# A helical minibinder against a sigma-70 factor

The binding site on this RNA polymerase sigma-70 factor from Bacteroidota posed a problem of mixed chemistry. Its mostly helical surface set leucines, isoleucines and methionines beside long, charged side chains, so a binder had to cover nonpolar surface without stranding polar groups away from water.

Target sequence: MLMPDDAVLQSEIALGNQGAFRELFEKHRAKLYNYLYTVVKSKEIAEEIVIDVFLKIWTGRELITEIRNMDAFLHKVAYNKALDFFRIASRNAALQKLIRREMEEAREKQADHRLQEWECKEIINRALERLSPQRRIIFTLSRMEGLSYDQIAEKLHLSRNTVRNTMAETLRSLRSYLKEHEINAVLLLCFLVSR

The starting design was a helical minibinder of 80 residues: SDEDELLGIIYALAISALVSAASEATGVSEEEIRAWMDRAIEEQGEPLSEEEIENLTAEQRFQASMNALQDFLIVQIIRQ

Every structure and outcome described here was computed, and none was measured. Each mutant was made from the current lead, the best design up to that point, and compared with it. Target residues are labelled as such, and all others belong to the binder.

## Helix 4 and the surrounding positions

The first mutant, L73->W in helix 4, ranked far lower than the starting design. The leucine had nestled against target A185, L188, L189 and L192, whereas the tryptophan version could not be placed reliably on the target. Both side chains are hydrophobic, so the likely problem was shape: a broad, rigid indole may not fit where a leucine did.

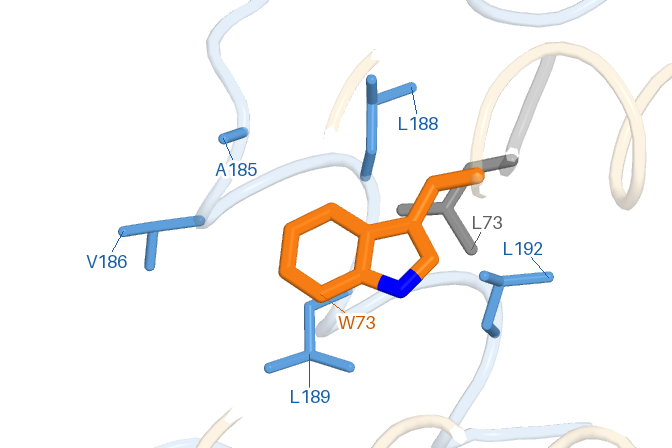
L73->W, with the old side chain in gray, the new one in orange, and target A185, V186, L188, L189 and L192 in blue. Throughout, dashed lines are the polar contacts of just the one model drawn; the discussion ignores those that don't recur across predictions.

I10->T, in helix 1, left the ranking about where it was. The isoleucine had only grazed target L95, and the smaller, more polar threonine found no lasting partner. L13 and A17 also lost their contacts with target N92 and Q96, respectively, which suggests that this edge of the interface contributed little.

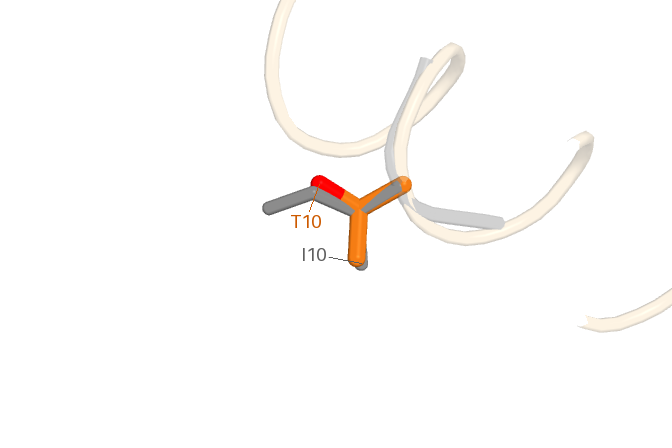
I10->T, with the old binder overlaid on the new pose and no target residue near enough to draw.

The mutant E43->I/N67->H/I74->L was far less likely to bind, by the model. In helix 2, E43 had rested against target S148 and Y149 and hydrogen-bonded to the latter's backbone. In helix 4, N67 had met target R175, and I74 had met target L178. The mutant gave no dependable pose. Isoleucine cannot make the glutamate's hydrogen bond, but the loss could have come from any of the edits.

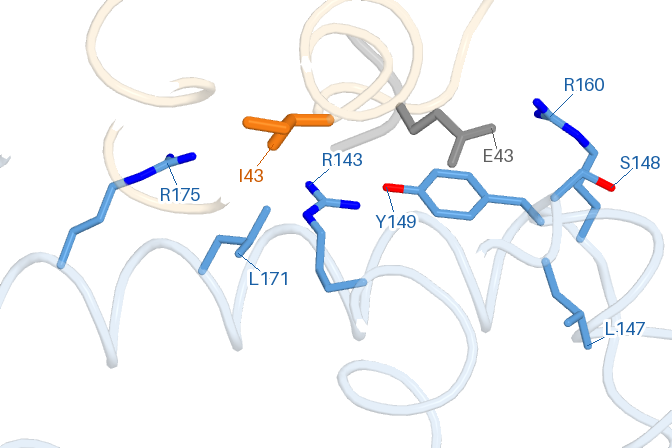
E43->I among target R143, S148, Y149 and R175.

I10->D/Q70->V/I77->D ranked far lower than the current lead, and its position on the target was uncertain. I10 and the helix 4 residue Q70 had made only light contacts, while I77, further along helix 4, had lain against target K121, I124, L188 and L192. Burying a carboxylate among those mostly nonpolar side chains would probably be costly, although that edit was not tested alone.

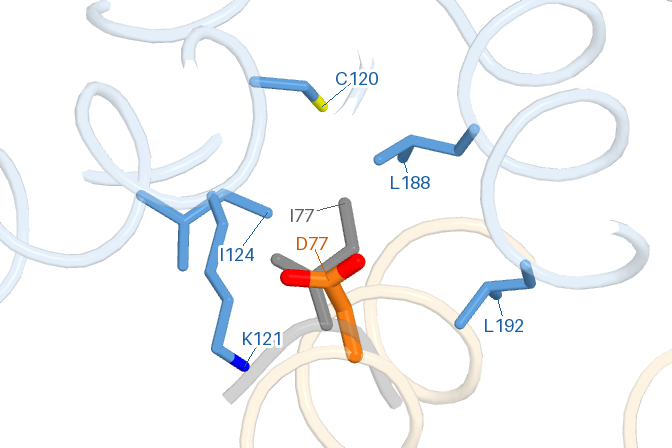
I77->D beside target K121, I124, L188 and L192.

With T26->Y/A40->Y/M66->Y, spread over helices 1, 2 and 4, the design became much less likely to bind, by the model. The original residues had just brushed target L192, R143 and A185, respectively, and no convincing complex emerged with the tyrosines. Light contact need not mean room for an aromatic ring. Crowding or a disturbed binder fold could explain the result.

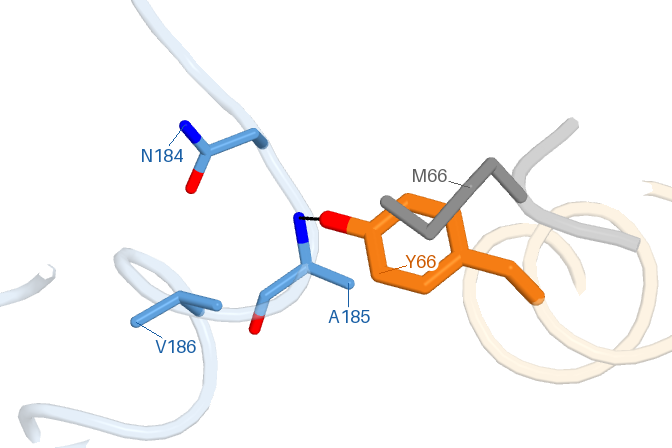
M66->Y next to target N184, A185 and V186.

P47->W, in the loop after helix 2, ranked about level with the current lead. Tryptophan leaned on target R164, which proline had scarcely reached, and the binder shifted. E43 and E46 gained salt bridges to target R143 and R160, but E43 lost its hold on target S148 and the Y149 backbone, and L13 left target N92. Gains and losses may have cancelled.

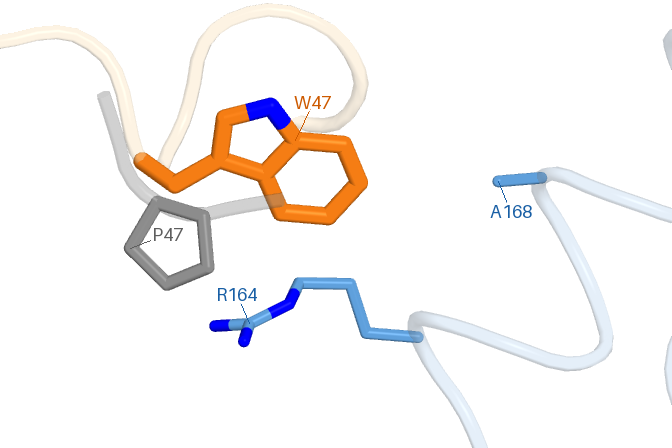
P47->W near target R164 and A168.

Q70->N shortened a helix 4 side chain by one methylene and ranked far lower. Glutamine had lightly touched target R175, L178, I183, N184, A185 and L188. Asparagine no longer reached target L178 or I183. Reach may matter here, though such faint contacts do not explain so large a drop. The starting design remained the current lead.

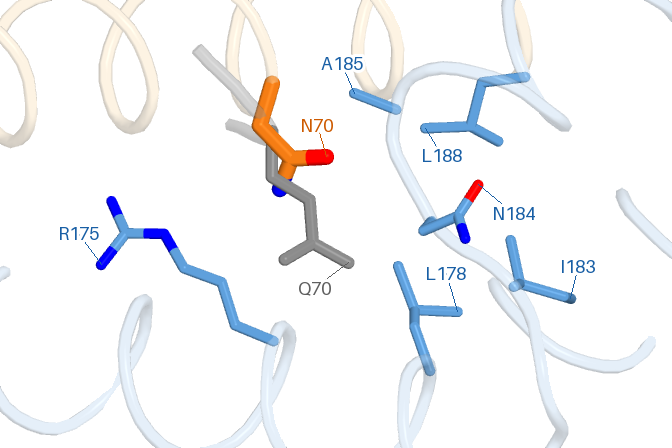
Q70->N among target R175, L178, I183, N184, A185 and L188.

## Helix 1 and the target's arginines

A14->Y, in helix 1, ranked higher and became the current lead. Alanine had only skimmed target L95 and I99. Tyrosine lay against target I99 and E102 and hydrogen-bonded to the glutamate. A ring tipped with a hydroxyl suits such a mixed surface, and it apparently outweighed the packing lost at L13, A17 and R79.

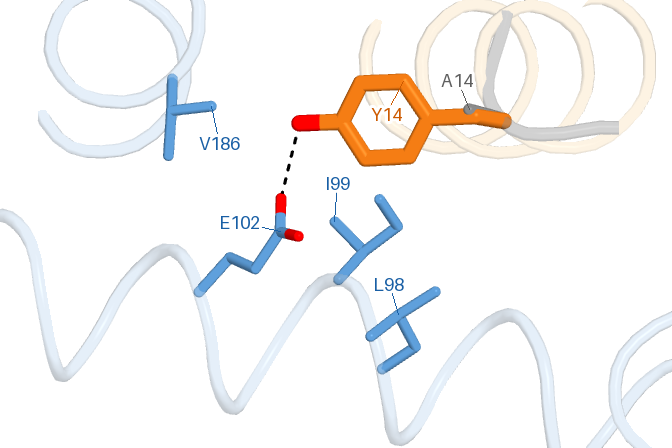
A14->Y beside target L98, I99, E102 and V186, with the old binder overlaid on the new pose.

The helix 2 edit A40->E made binding less likely, by the model. Where alanine had hardly met target R143, glutamate formed salt bridges with target R143 and R175. However, D71 lost its own bridge to target R143, R39 came close to that like charge, and E43 let go of target S148 and the Y149 backbone. The new acid seems to have competed with an existing network.

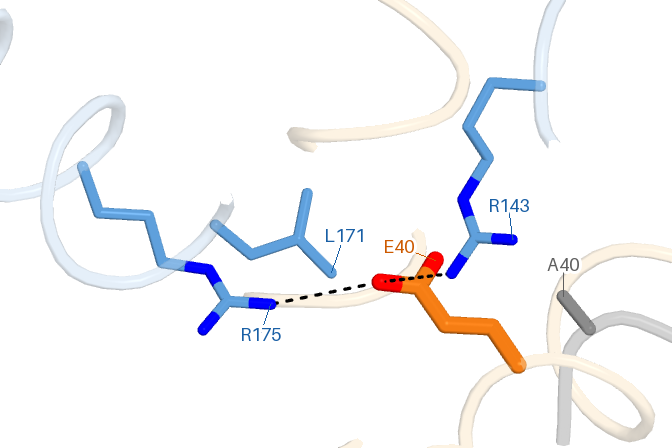
A40->E with target R143, L171 and R175.

D2->V, at the start of helix 1, made no appreciable difference to the ranking. Aspartate had made glancing contact with target Y79, and valine had no regular partner, so the charge was probably dispensable.

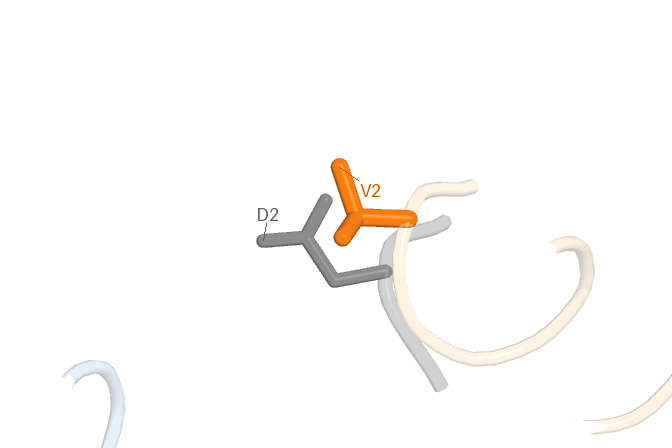
D2->V, with the old binder overlaid on the new pose and no target residue within drawing distance.

Next door, E3->V also ranked about the same. Glutamate had grazed target H75, whereas valine, in a shifted pose, settled on target F25, E26 and R29. D4, L6 and L7 found partners nearby, but L6 left target Y79, I10 left target V39, and Q80 lost its hydrogen bond to target R195. The exchange brought no evident advantage.

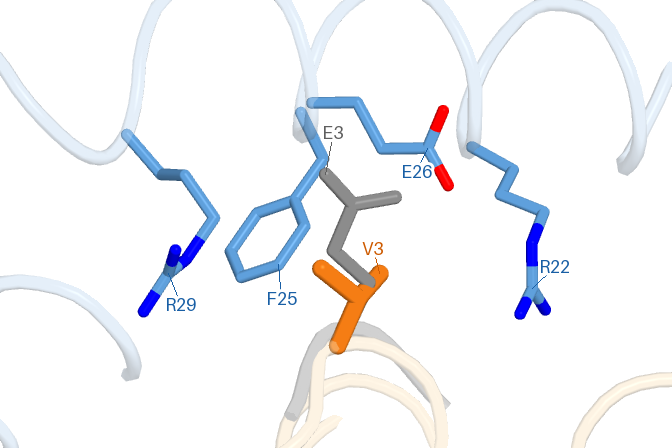
E3->V against target R22, F25, E26 and R29, with the old binder overlaid on the new pose.

After N67->D in helix 4, the design was about as likely to bind as before, by the model. Aspartate kept asparagine's contact with target R175 and added a salt bridge to it. The attraction may have done little more than repay the cost of taking water from both charges.

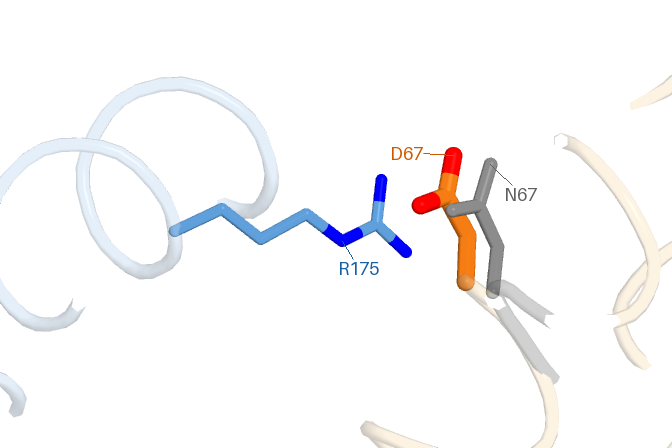
N67->D facing target R175.

L6->W/W36->Q/N67->M ranked lower. L6 in helix 1 had rested on target Y79 and L83, and W36 in helix 2 on target R143, but neither replacement held a stable contact. Methionine still lay against target R175, while I74 lost target I124. Uncovering target R143 was one plausible cost, though the edits were not separated.

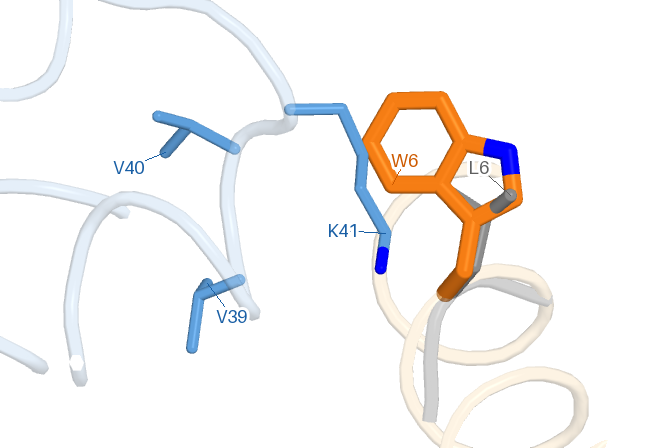
L6->W near target V39, V40 and K41, with the old binder overlaid on the new pose.

## The surface around target I99

A17->G, in helix 1, left the ranking essentially unchanged. Alanine had sat against target I99, whereas glycine only brushed target L95 and I99. Elsewhere, Q44 picked up target M167. The methyl group appeared to matter little, even though glycine usually weakens a helix.

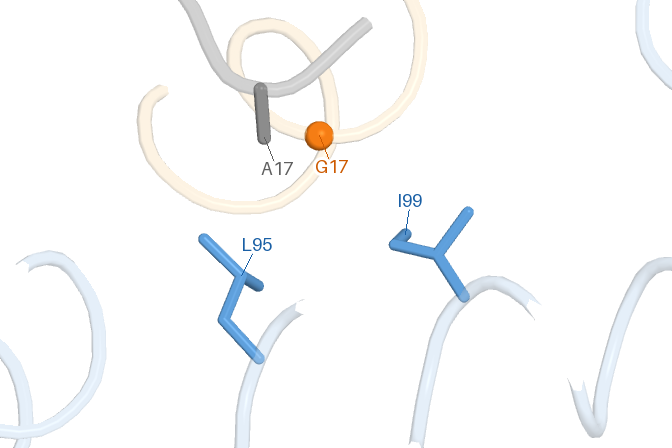
A17->G opposite target L95 and I99.

One turn further along, A21->I was more likely to bind, by the model, and joined Y14 in the current lead. Alanine had contacted target L189 alone, while isoleucine also reached target I99, R100 and M103. E24 gained a salt bridge to target R100 and Q44 settled against target Y149, although I10 lost target V39 and I77 lost target L188. The larger nonpolar side chain probably filled space between target helices.

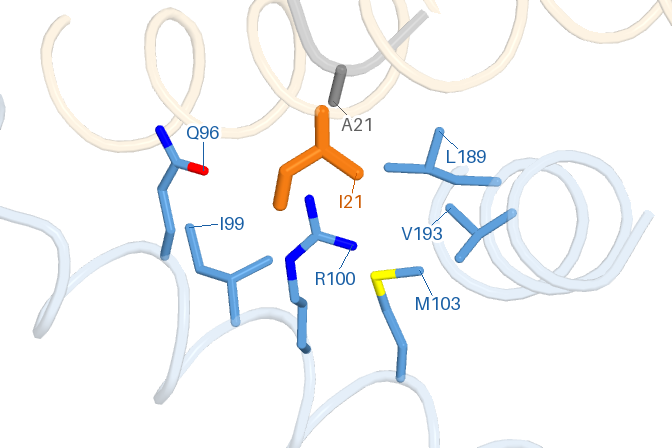
A21->I among target Q96, I99, R100, M103, L189 and V193.

The mutant L18->R/I21->V/Q70->S ranked below that lead. Arginine kept leucine's contact with target I99, reached target L189 and paired with target E102, which no longer hydrogen-bonded to Y14. Y14 instead gained contacts with target V40, K41 and F86. Valine retained only target I99, and serine merely skimmed target A185 and L188, where glutamine had pressed on target N184 and A185. Shorter side chains, competition for the glutamate, or both could have been responsible.

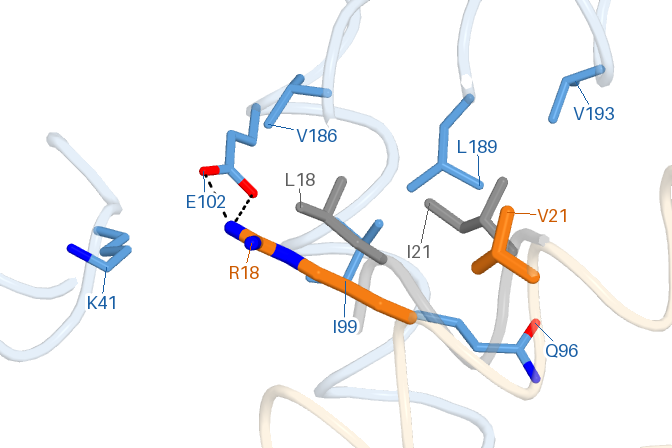
I21->V and L18->R with target K41, Q96, I99, E102 and L189.

## The surface around target R143 and M144

I78->L, near the end of helix 4, ranked on a par with the current lead. Both isomers lay against target I124 and M144, suggesting that this spot tolerated either branching pattern. The distant L6 lost target Y79 without apparent penalty.

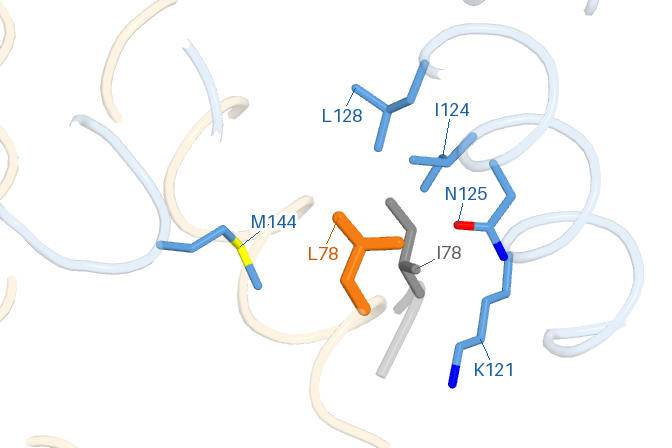
I78->L beside target K121, I124, N125, L128 and M144.

L6->E/W36->F/Q44->E ranked higher, and all three edits were kept. E6 gave up leucine's contacts with target V39 and Y79, while F36 preserved an aromatic contact with target R143. In helix 2, Q44 had hydrogen-bonded to target Y149 and touched target M167 and L171. Glutamate kept the last of these and bridged to target R143 and R175.

Nearby, E43 traded target S148 and the Y149 backbone for a salt bridge to target R143, E46 paired with target R160, and R39 hydrogen-bonded to the backbone of target G146. Position 44 may present an acid to the arginines better than position 40 did, but no single edit can be credited.

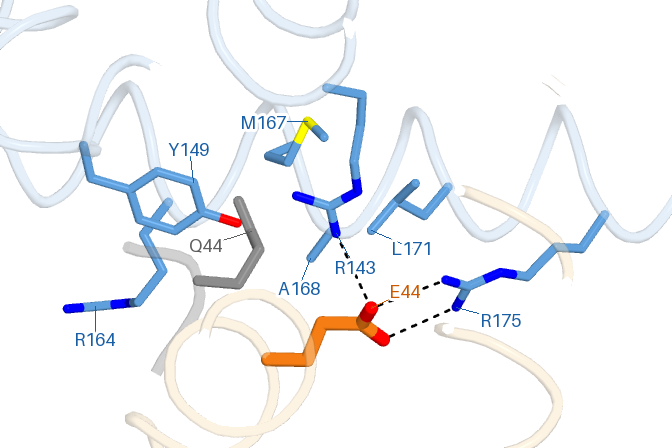
Q44->E among target R143, Y149, M167, L171 and R175.

## The interface as a whole

That mutant was the best design overall. Carrying L6->E/A14->Y/A21->I/W36->F/Q44->E, it ranked far higher than the start and had a confidently predicted interface.

Final sequence: SDEDEELGIIYALYISALVSIASEATGVSEEEIRAFMDRAIEEEGEPLSEEEIENLTAEQRFQASMNALQDFLIVQIIRQ

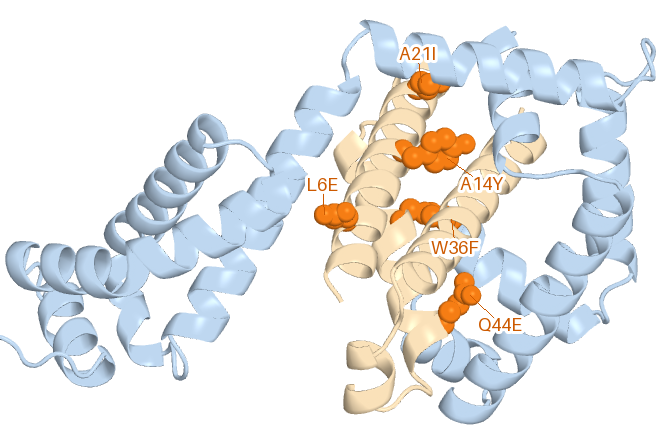
The final complex, with the target in pale blue, the binder in pale orange, and side chains that differ from the start as orange spheres.

The predictions favored an aliphatic face on helix 4, with L73, I74, I77 and I78 covering target I124, M144, L178 and the stretch from A185 to L192. Position 78 accepted leucine, while every mutant that replaced Q70 ranked lower. On helix 1, single edits supported tyrosine at 14, reaching target I99 and E102, and isoleucine at 21, spanning target I99 and L189. Around target R143 and R175, the favored arrangement was an aromatic ring at 36 with acids at 43, 44 and 71, though their separate contributions remained unresolved.

The predictions argued against tryptophan at 73 and glutamate at 40 and, from combined edits only, against a charge at 77 or tyrosines at 26, 40 and 66. Single edits near the N terminus made little difference. An extra salt bridge did not by itself raise the ranking, so each new contact is best weighed against those it displaces.